The starting design is an antibody Fv modelled against a profilin superfamily protein from Hexamita inflata.

Target sequence: MISTGYAIMTIEEQKCNILTQNNIKFDEQNLLKLLVTREQAITIGMKINDQRYEVYQYEKKDGELQIQGRTQSMESGFAVVVIDKHLAITYYDYPLLAPSCIKWVKEQLIQVMKK

Starting Fv: VH: EVQLVESGGGLIQPGGSLRLSCVVSGFTVSKYAMSWIRQAPGKGLEWVSVIDKNGDTYYADSVKGRFTISRDSSQNTLYLQMNSLRAEDTAVYYCARESFSINAWGQGTLVTVSS VL: DIQMTQSPSPLSASVGDRVTITCQASQDIFMYLNWYQQKPGKAPKLLIHDASNLAAGVPSRFSGSGSGTDFTFTISSLQPEDIATYYCQQVYDMPSTFGGGTKVEIK

Numbering is sequential along each chain, and residues without a VH or VL label belong to the target. All structures and binding effects here are computed, not measured, so they may be mistaken.

VH covers the target loops around M74 and Y94. In CDR-H3, VH F100 sits among R70, M74, S76, Y92, Y94 and L97, while VH E98 hydrogen-bonds to Y94. CDR-H2 rests on P95, and VH K53 forms a salt bridge with D93. VL faces the strands carrying Y56, Q57, Q68 and R70, with VL D50 paired to R70. Each mutant is built on and compared with the best design so far, called the reference.

## VH Y58->W

This mutant scores above the starting design and becomes the reference. Both the old and new CDR-H2 side chains pack on target P95. Proline stacks well against aromatic rings, so the broader indole may simply cover it better.

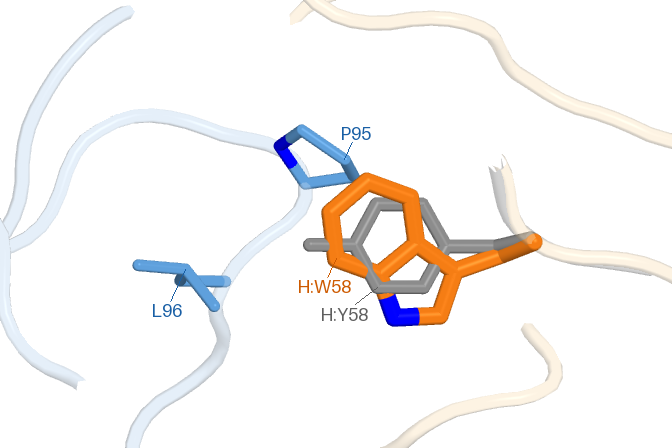
VH Y58->W near target P95 and L96, with the old binder laid onto the new pose and the old side chain gray, the new one orange and target residues blue. These views use one predicted model apiece and draw its polar contacts as dashes; the discussion ignores those that don't recur across predictions.

## VL Y32->R

With VL Y32->R, the modelled interaction gets much weaker. The CDR-L1 tyrosine packs on target Y56 and R70 and hydrogen-bonds to Q68. Arginine keeps only the Y56 contact and brings a positive charge close to R70, so repulsion probably compounds the loss of the ring.

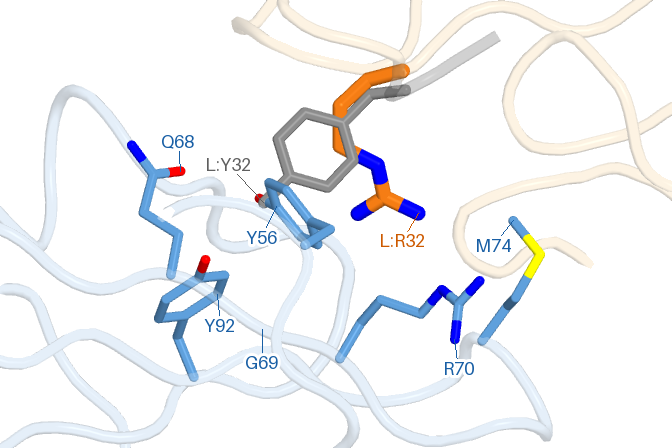
VL Y32->R beside target Y56, Q68 and R70.

## VH F100->H

Histidine at VH 100 scores far below the reference. Phenylalanine fills a largely hydrophobic site involving target M74, Y92, Y94 and L97. The mutant has no reliable pose to inspect, but a polar imidazole is plausibly harder to bury there.

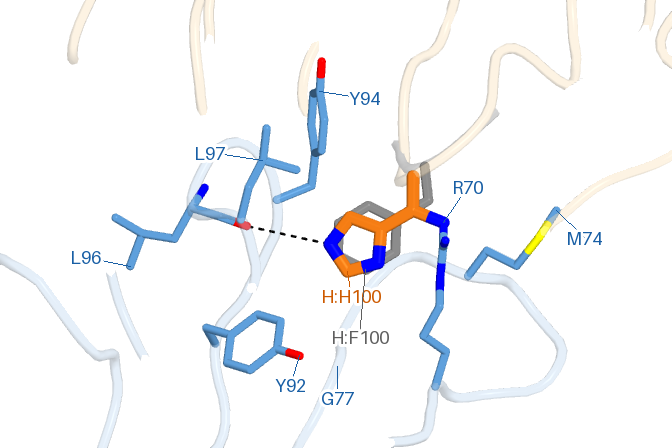
VH F100->H among target R70, M74, Y92, Y94 and L97.

## VH S99->Q

The modelled interaction gets stronger with VH S99->Q, which is carried forward. The CDR-H3 serine packs on target M74 and E75 and hydrogen-bonds to the M74 backbone. Glutamine only grazes them, and VH F100 also loses its backbone bond to M74. Meanwhile VL V91 and VL M94 reach Y94, and VL Y32 packs on Q68. The benefit may therefore come from the surrounding interface resettling.

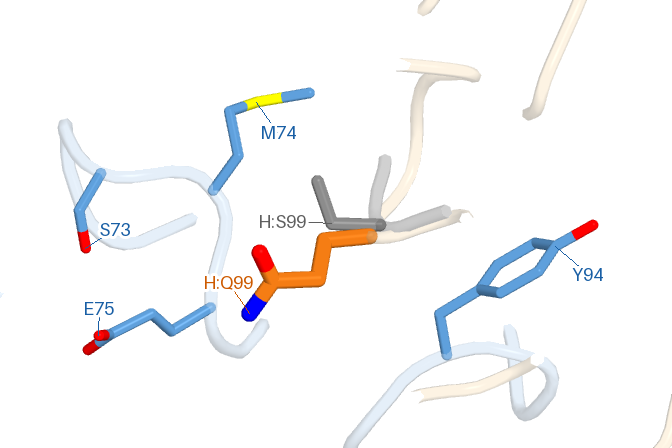
VH S99->Q near target M74, E75 and Y94.

## VL M31->F

This CDR-L1 mutant lands far below the reference. Methionine packs on target Y56, and phenylalanine extends that to Q57 and Q68. However, VL Y32 loses its packing on Y56, VL D50 its hydrogen bond to Y56, and VL V91 its backbone bond to R70. The rigid ring seems to gain contacts at its neighbors' expense.

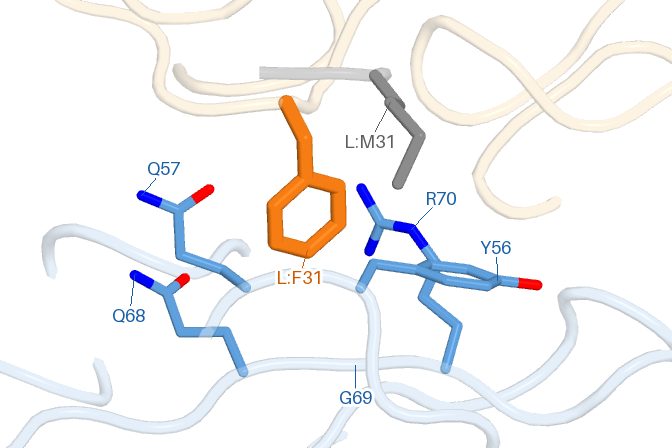
VL M31->F beside target Y56, Q57 and Q68.

## VH F100->L and VH S101->A

Together these mutations score above the reference, and both are kept. Leucine retains target R70, M74, S76 and Y94, gives up Y92 and L97, and adds E75 and the backbone bond to M74. Alanine packs on M74, which serine only brushes, and framework residue VL L46 joins it. Snugger nonpolar packing around M74 is a reasonable explanation, though neither mutation can be credited alone.

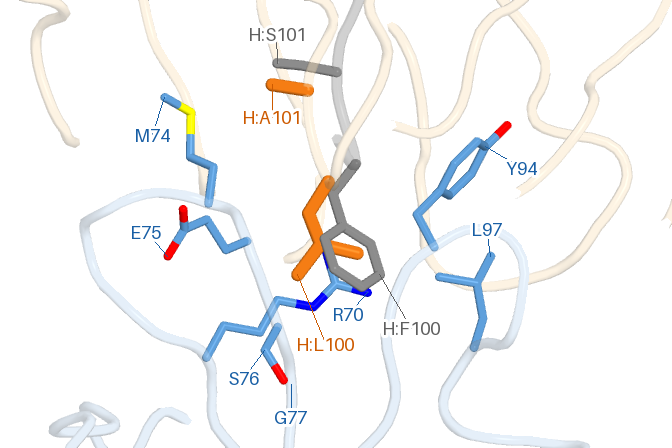
VH F100->L and VH S101->A near target R70, M74, E75 and Y94.

## VH K53->N and VL F30->Q

The pair makes the modelled interaction much weaker. Asparagine cannot reproduce the lysine's salt bridge to target D93, and glutamine only skims Q57, where the CDR-L1 phenylalanine packs. Contacts thin out on both chains, so this mutant cannot tell us which loss matters more.

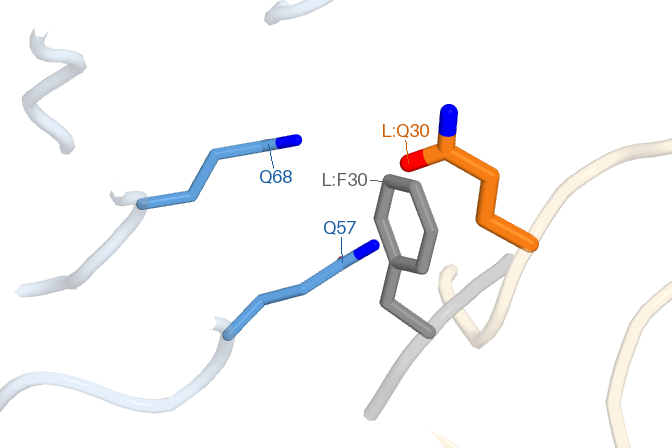
VL F30->Q near target Q57 and Q68.

## VL F30->E

On its own, VL F30->E scores far below the reference. Glutamate makes no lasting target contact in place of the packing on Q57, and VL Y32 comes away from Y56 and R70. The phenyl ring may help seat the whole loop against the strands.

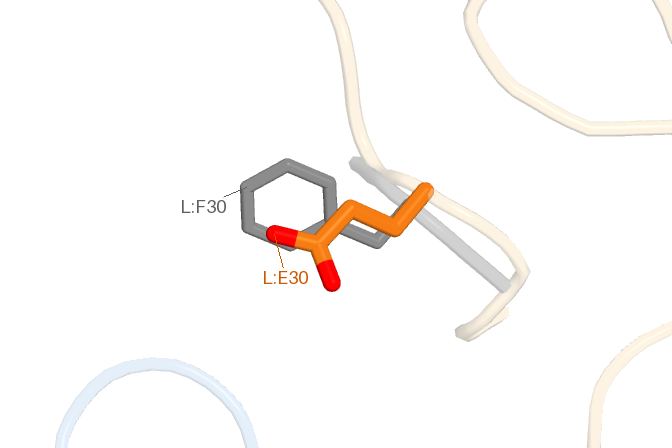
VL F30->E with the old binder laid onto the new pose and no target residue close enough to draw.

## VH L100->Q

Glutamine at VH 100 leaves the modelled interaction much weaker. Leucine nestles against target M74 and Y94, whereas the mutant cannot be placed with confidence. Since the side chains are of similar size, the likely problem is burying a polar amide, much as with histidine.

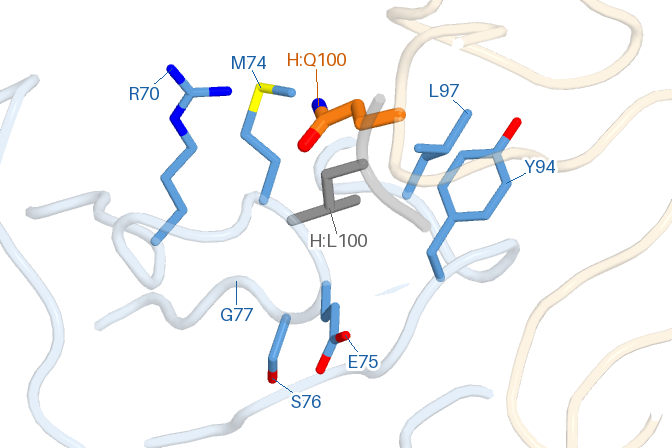
VH L100->Q among target R70, M74, Y94 and L97.

## VH K53->L

This mutant falls far below the reference. Leucine removes the charge that pairs with target D93, and no dependable pose emerges. A hydrophobic side chain is probably a poor neighbor for that carboxylate, and the result suggests lysine matters in this reference.

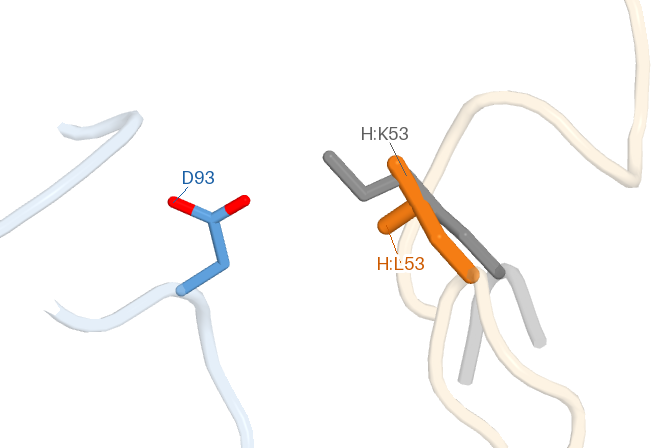
VH K53->L near target D93, with the mutant laid onto the earlier design's pose.

## VL Y32->F

VL Y32->F scores about level with the reference, so tyrosine stays. Phenylalanine keeps the packing on target Y56 and R70 but lacks the hydrogen bond to Q68. Taken with the arginine mutant, this suggests the ring matters much more than its hydroxyl.

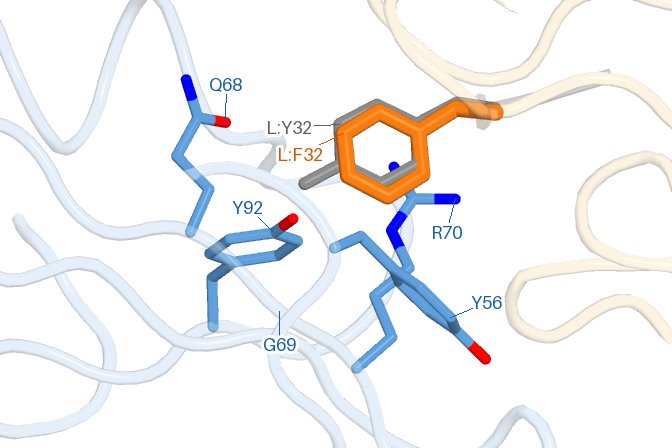
VL Y32->F beside target Y56, Q68 and R70.

## VH L100->I and VL V91->L

With these two mutations the modelled interaction gets much weaker, and the pose is uncertain. In the reference, both residues pack on target Y94, and VL V91 in CDR-L3 also touches L97 and bonds to R70 through its backbone. Both replacements are hydrophobic, so altered branching or added bulk may be responsible, but their effects cannot be separated.

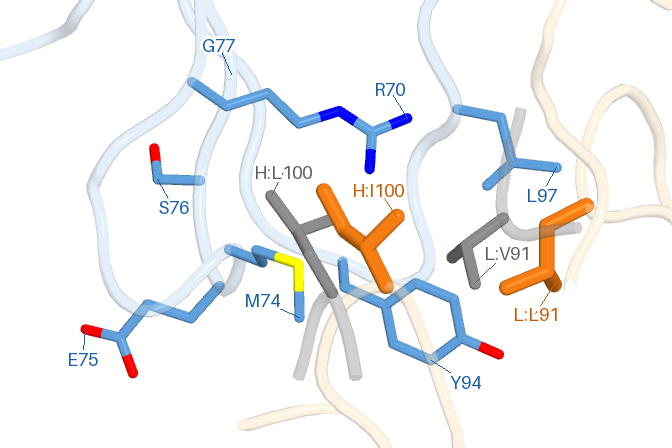
VH L100->I and VL V91->L near target R70, M74, Y94 and L97.

## VH Q99->R

Arginine at VH 99 scores below the reference. Glutamine just packs on target E75, while arginine adds a salt bridge to it and packs on M74. The contacts do not explain the drop, which shows that a new ion pair need not pay off.

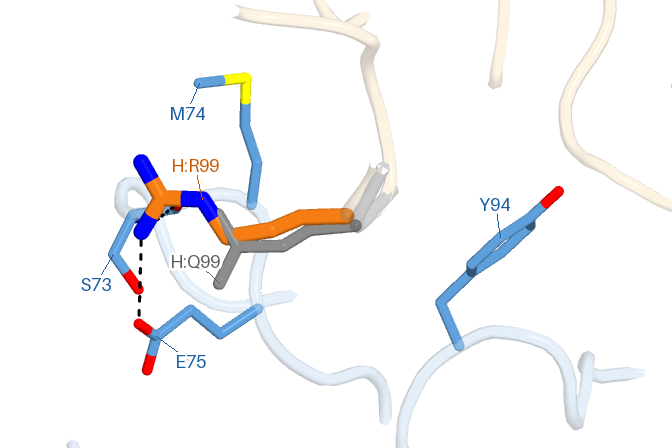
VH Q99->R near target M74 and E75.

## VL F30->H

The modelled interaction is much weaker with VL F30->H. The phenylalanine that packs on target Q57 is gone, and the mutant has no trustworthy pose. As with glutamate, a more polar side chain fares poorly, suggesting that hydrophobicity counts for more than simply having a ring.

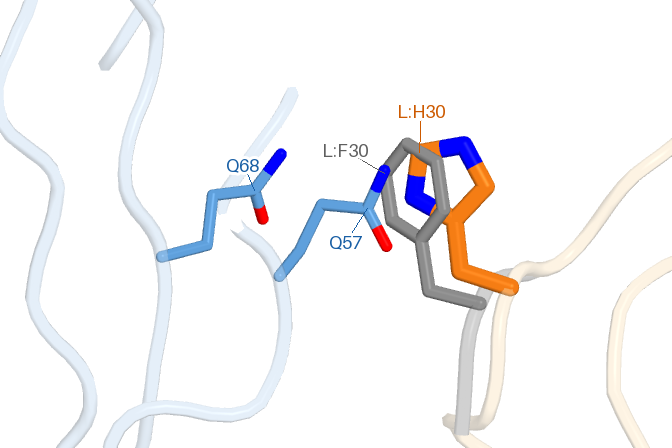
VL F30->H near target Q57 and Q68, with the mutant laid onto the earlier design's pose.

## VL D50->A

This CDR-L2 mutant comes in below the reference. Aspartate hydrogen-bonds to target Y56 and forms a salt bridge with R70, while alanine only packs on M74. CDR-L1 gains contacts with Y56 and M74, but the VH K53 salt bridge and the VH L100 backbone bond disappear. The new contacts apparently do not cover the polar losses.

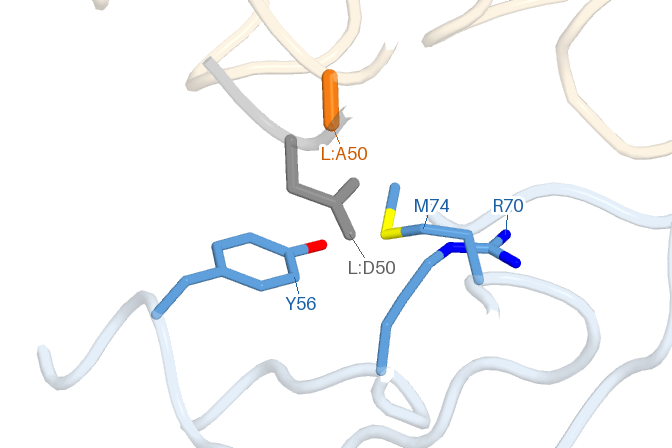
VL D50->A near target Y56, R70 and M74.

## VH E98->D

VH E98->D makes the modelled interaction stronger and gives a new reference. Either acid packs on and hydrogen-bonds to target Y94, but with the shorter one the pose shifts. VL F30 now packs on Y56, VL M31 reaches M74, and VL Y32 hydrogen-bonds to Y56. VH K53 loses its salt bridge, VH L100 leaves R70, and VH V50 leaves Y94.

The shorter link to Y94 may allow a better overall fit. Similar CDR-L1 gains appear with VL D50->A, so they are unlikely to be the whole explanation.

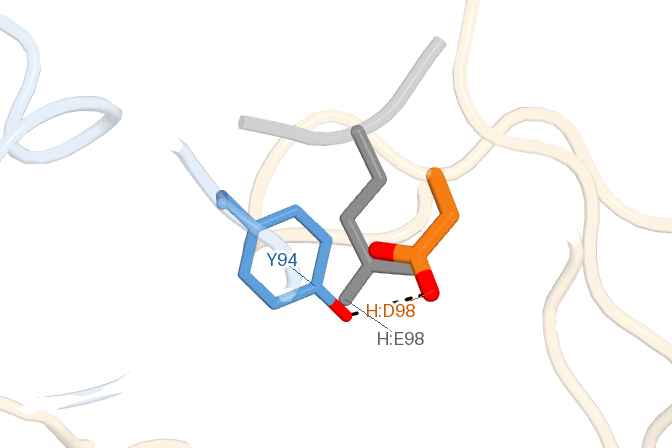
VH E98->D beside target Y94.

## VH L100->H

On the shifted reference, VH L100->H scores far below leucine. Histidine keeps the packing on target M74 and Y94 and even adds R70. The cost probably lies in burying its polar nitrogens, consistent with the earlier polar replacements here.

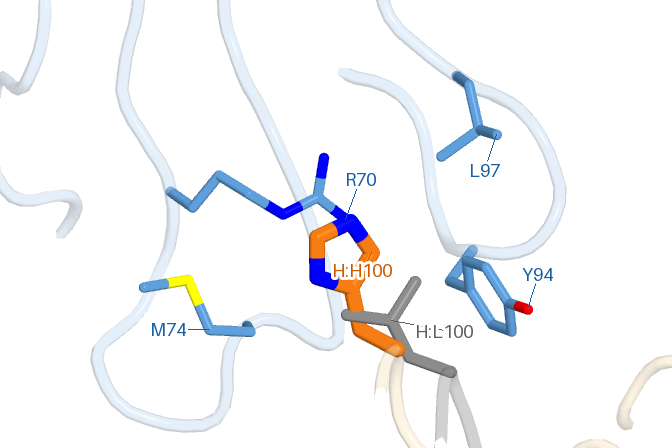
VH L100->H among target R70, M74, Y94 and L97.

## VH W58->Y and VH L100->H

This combination also leaves the modelled interaction much weaker than the reference's. Tyrosine packs on target P95 and L96 as tryptophan does, histidine again adds R70, and VL M94 loses L97. Histidine alone causes a large drop, so the result says little about the return to tyrosine.

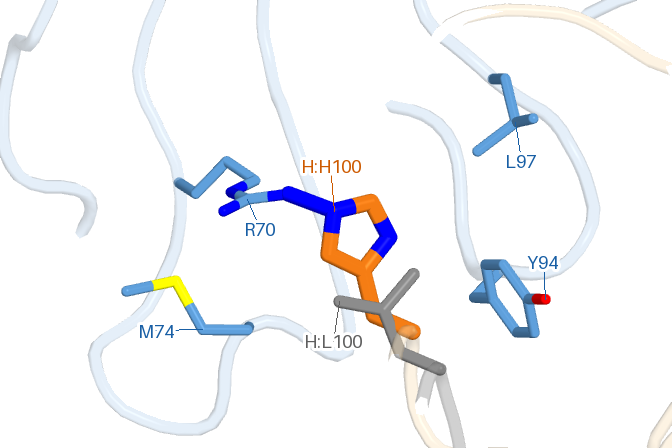
VH L100->H in the double mutant, near target R70, M74, Y94 and L97.

## The final design and what the target favors

The best design carries VH Y58->W, E98->D, S99->Q, F100->L and S101->A, with VL unchanged. It scores far above the start, and its interface is predicted with confidence.

Final Fv: VH: EVQLVESGGGLIQPGGSLRLSCVVSGFTVSKYAMSWIRQAPGKGLEWVSVIDKNGDTWYADSVKGRFTISRDSSQNTLYLQMNSLRAEDTAVYYCARDQLAINAWGQGTLVTVSS VL: DIQMTQSPSPLSASVGDRVTITCQASQDIFMYLNWYQQKPGKAPKLLIHDASNLAAGVPSRFSGSGSGTDFTFTISSLQPEDIATYYCQQVYDMPSTFGGGTKVEIK

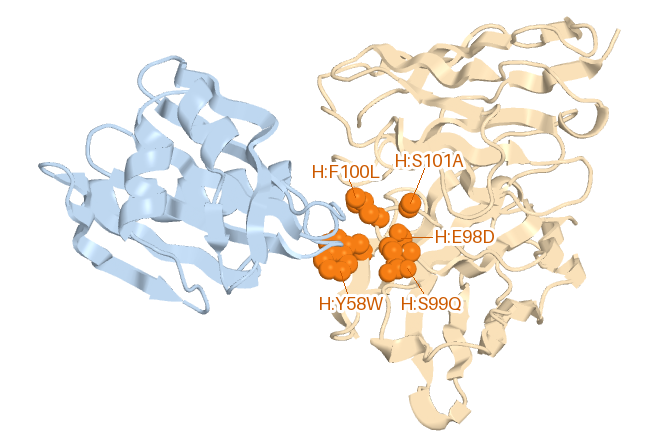
The whole final complex, with the target pale blue, the binder pale orange and side chains that differ from the start shown as orange spheres.

Between target M74 and Y94, the predictions favor a hydrophobic residue at VH 100, ideally leucine paired with VH A101. They also favor a short acid at VH 98 to hydrogen-bond to Y94, glutamine at VH 99 beside E75, and tryptophan at VH 58 over P95 and L96.

On the strands, they favor keeping VL F30 against Y56 and Q57, flexible VL M31, and tyrosine or phenylalanine at VL 32 against Y56 and R70. VH K53 and VL D50 are sensible to keep, although both were tested before the pose shifted and neither forms its salt bridge in the final model.

The predictions argue against polar residues at VH 100 or VL 30, arginine at VL 32 or VH 99, phenylalanine at VL 31, and combining VH I100 with VL L91. Extra contacts are not enough, since several mutants add them and still have weaker modelled binding.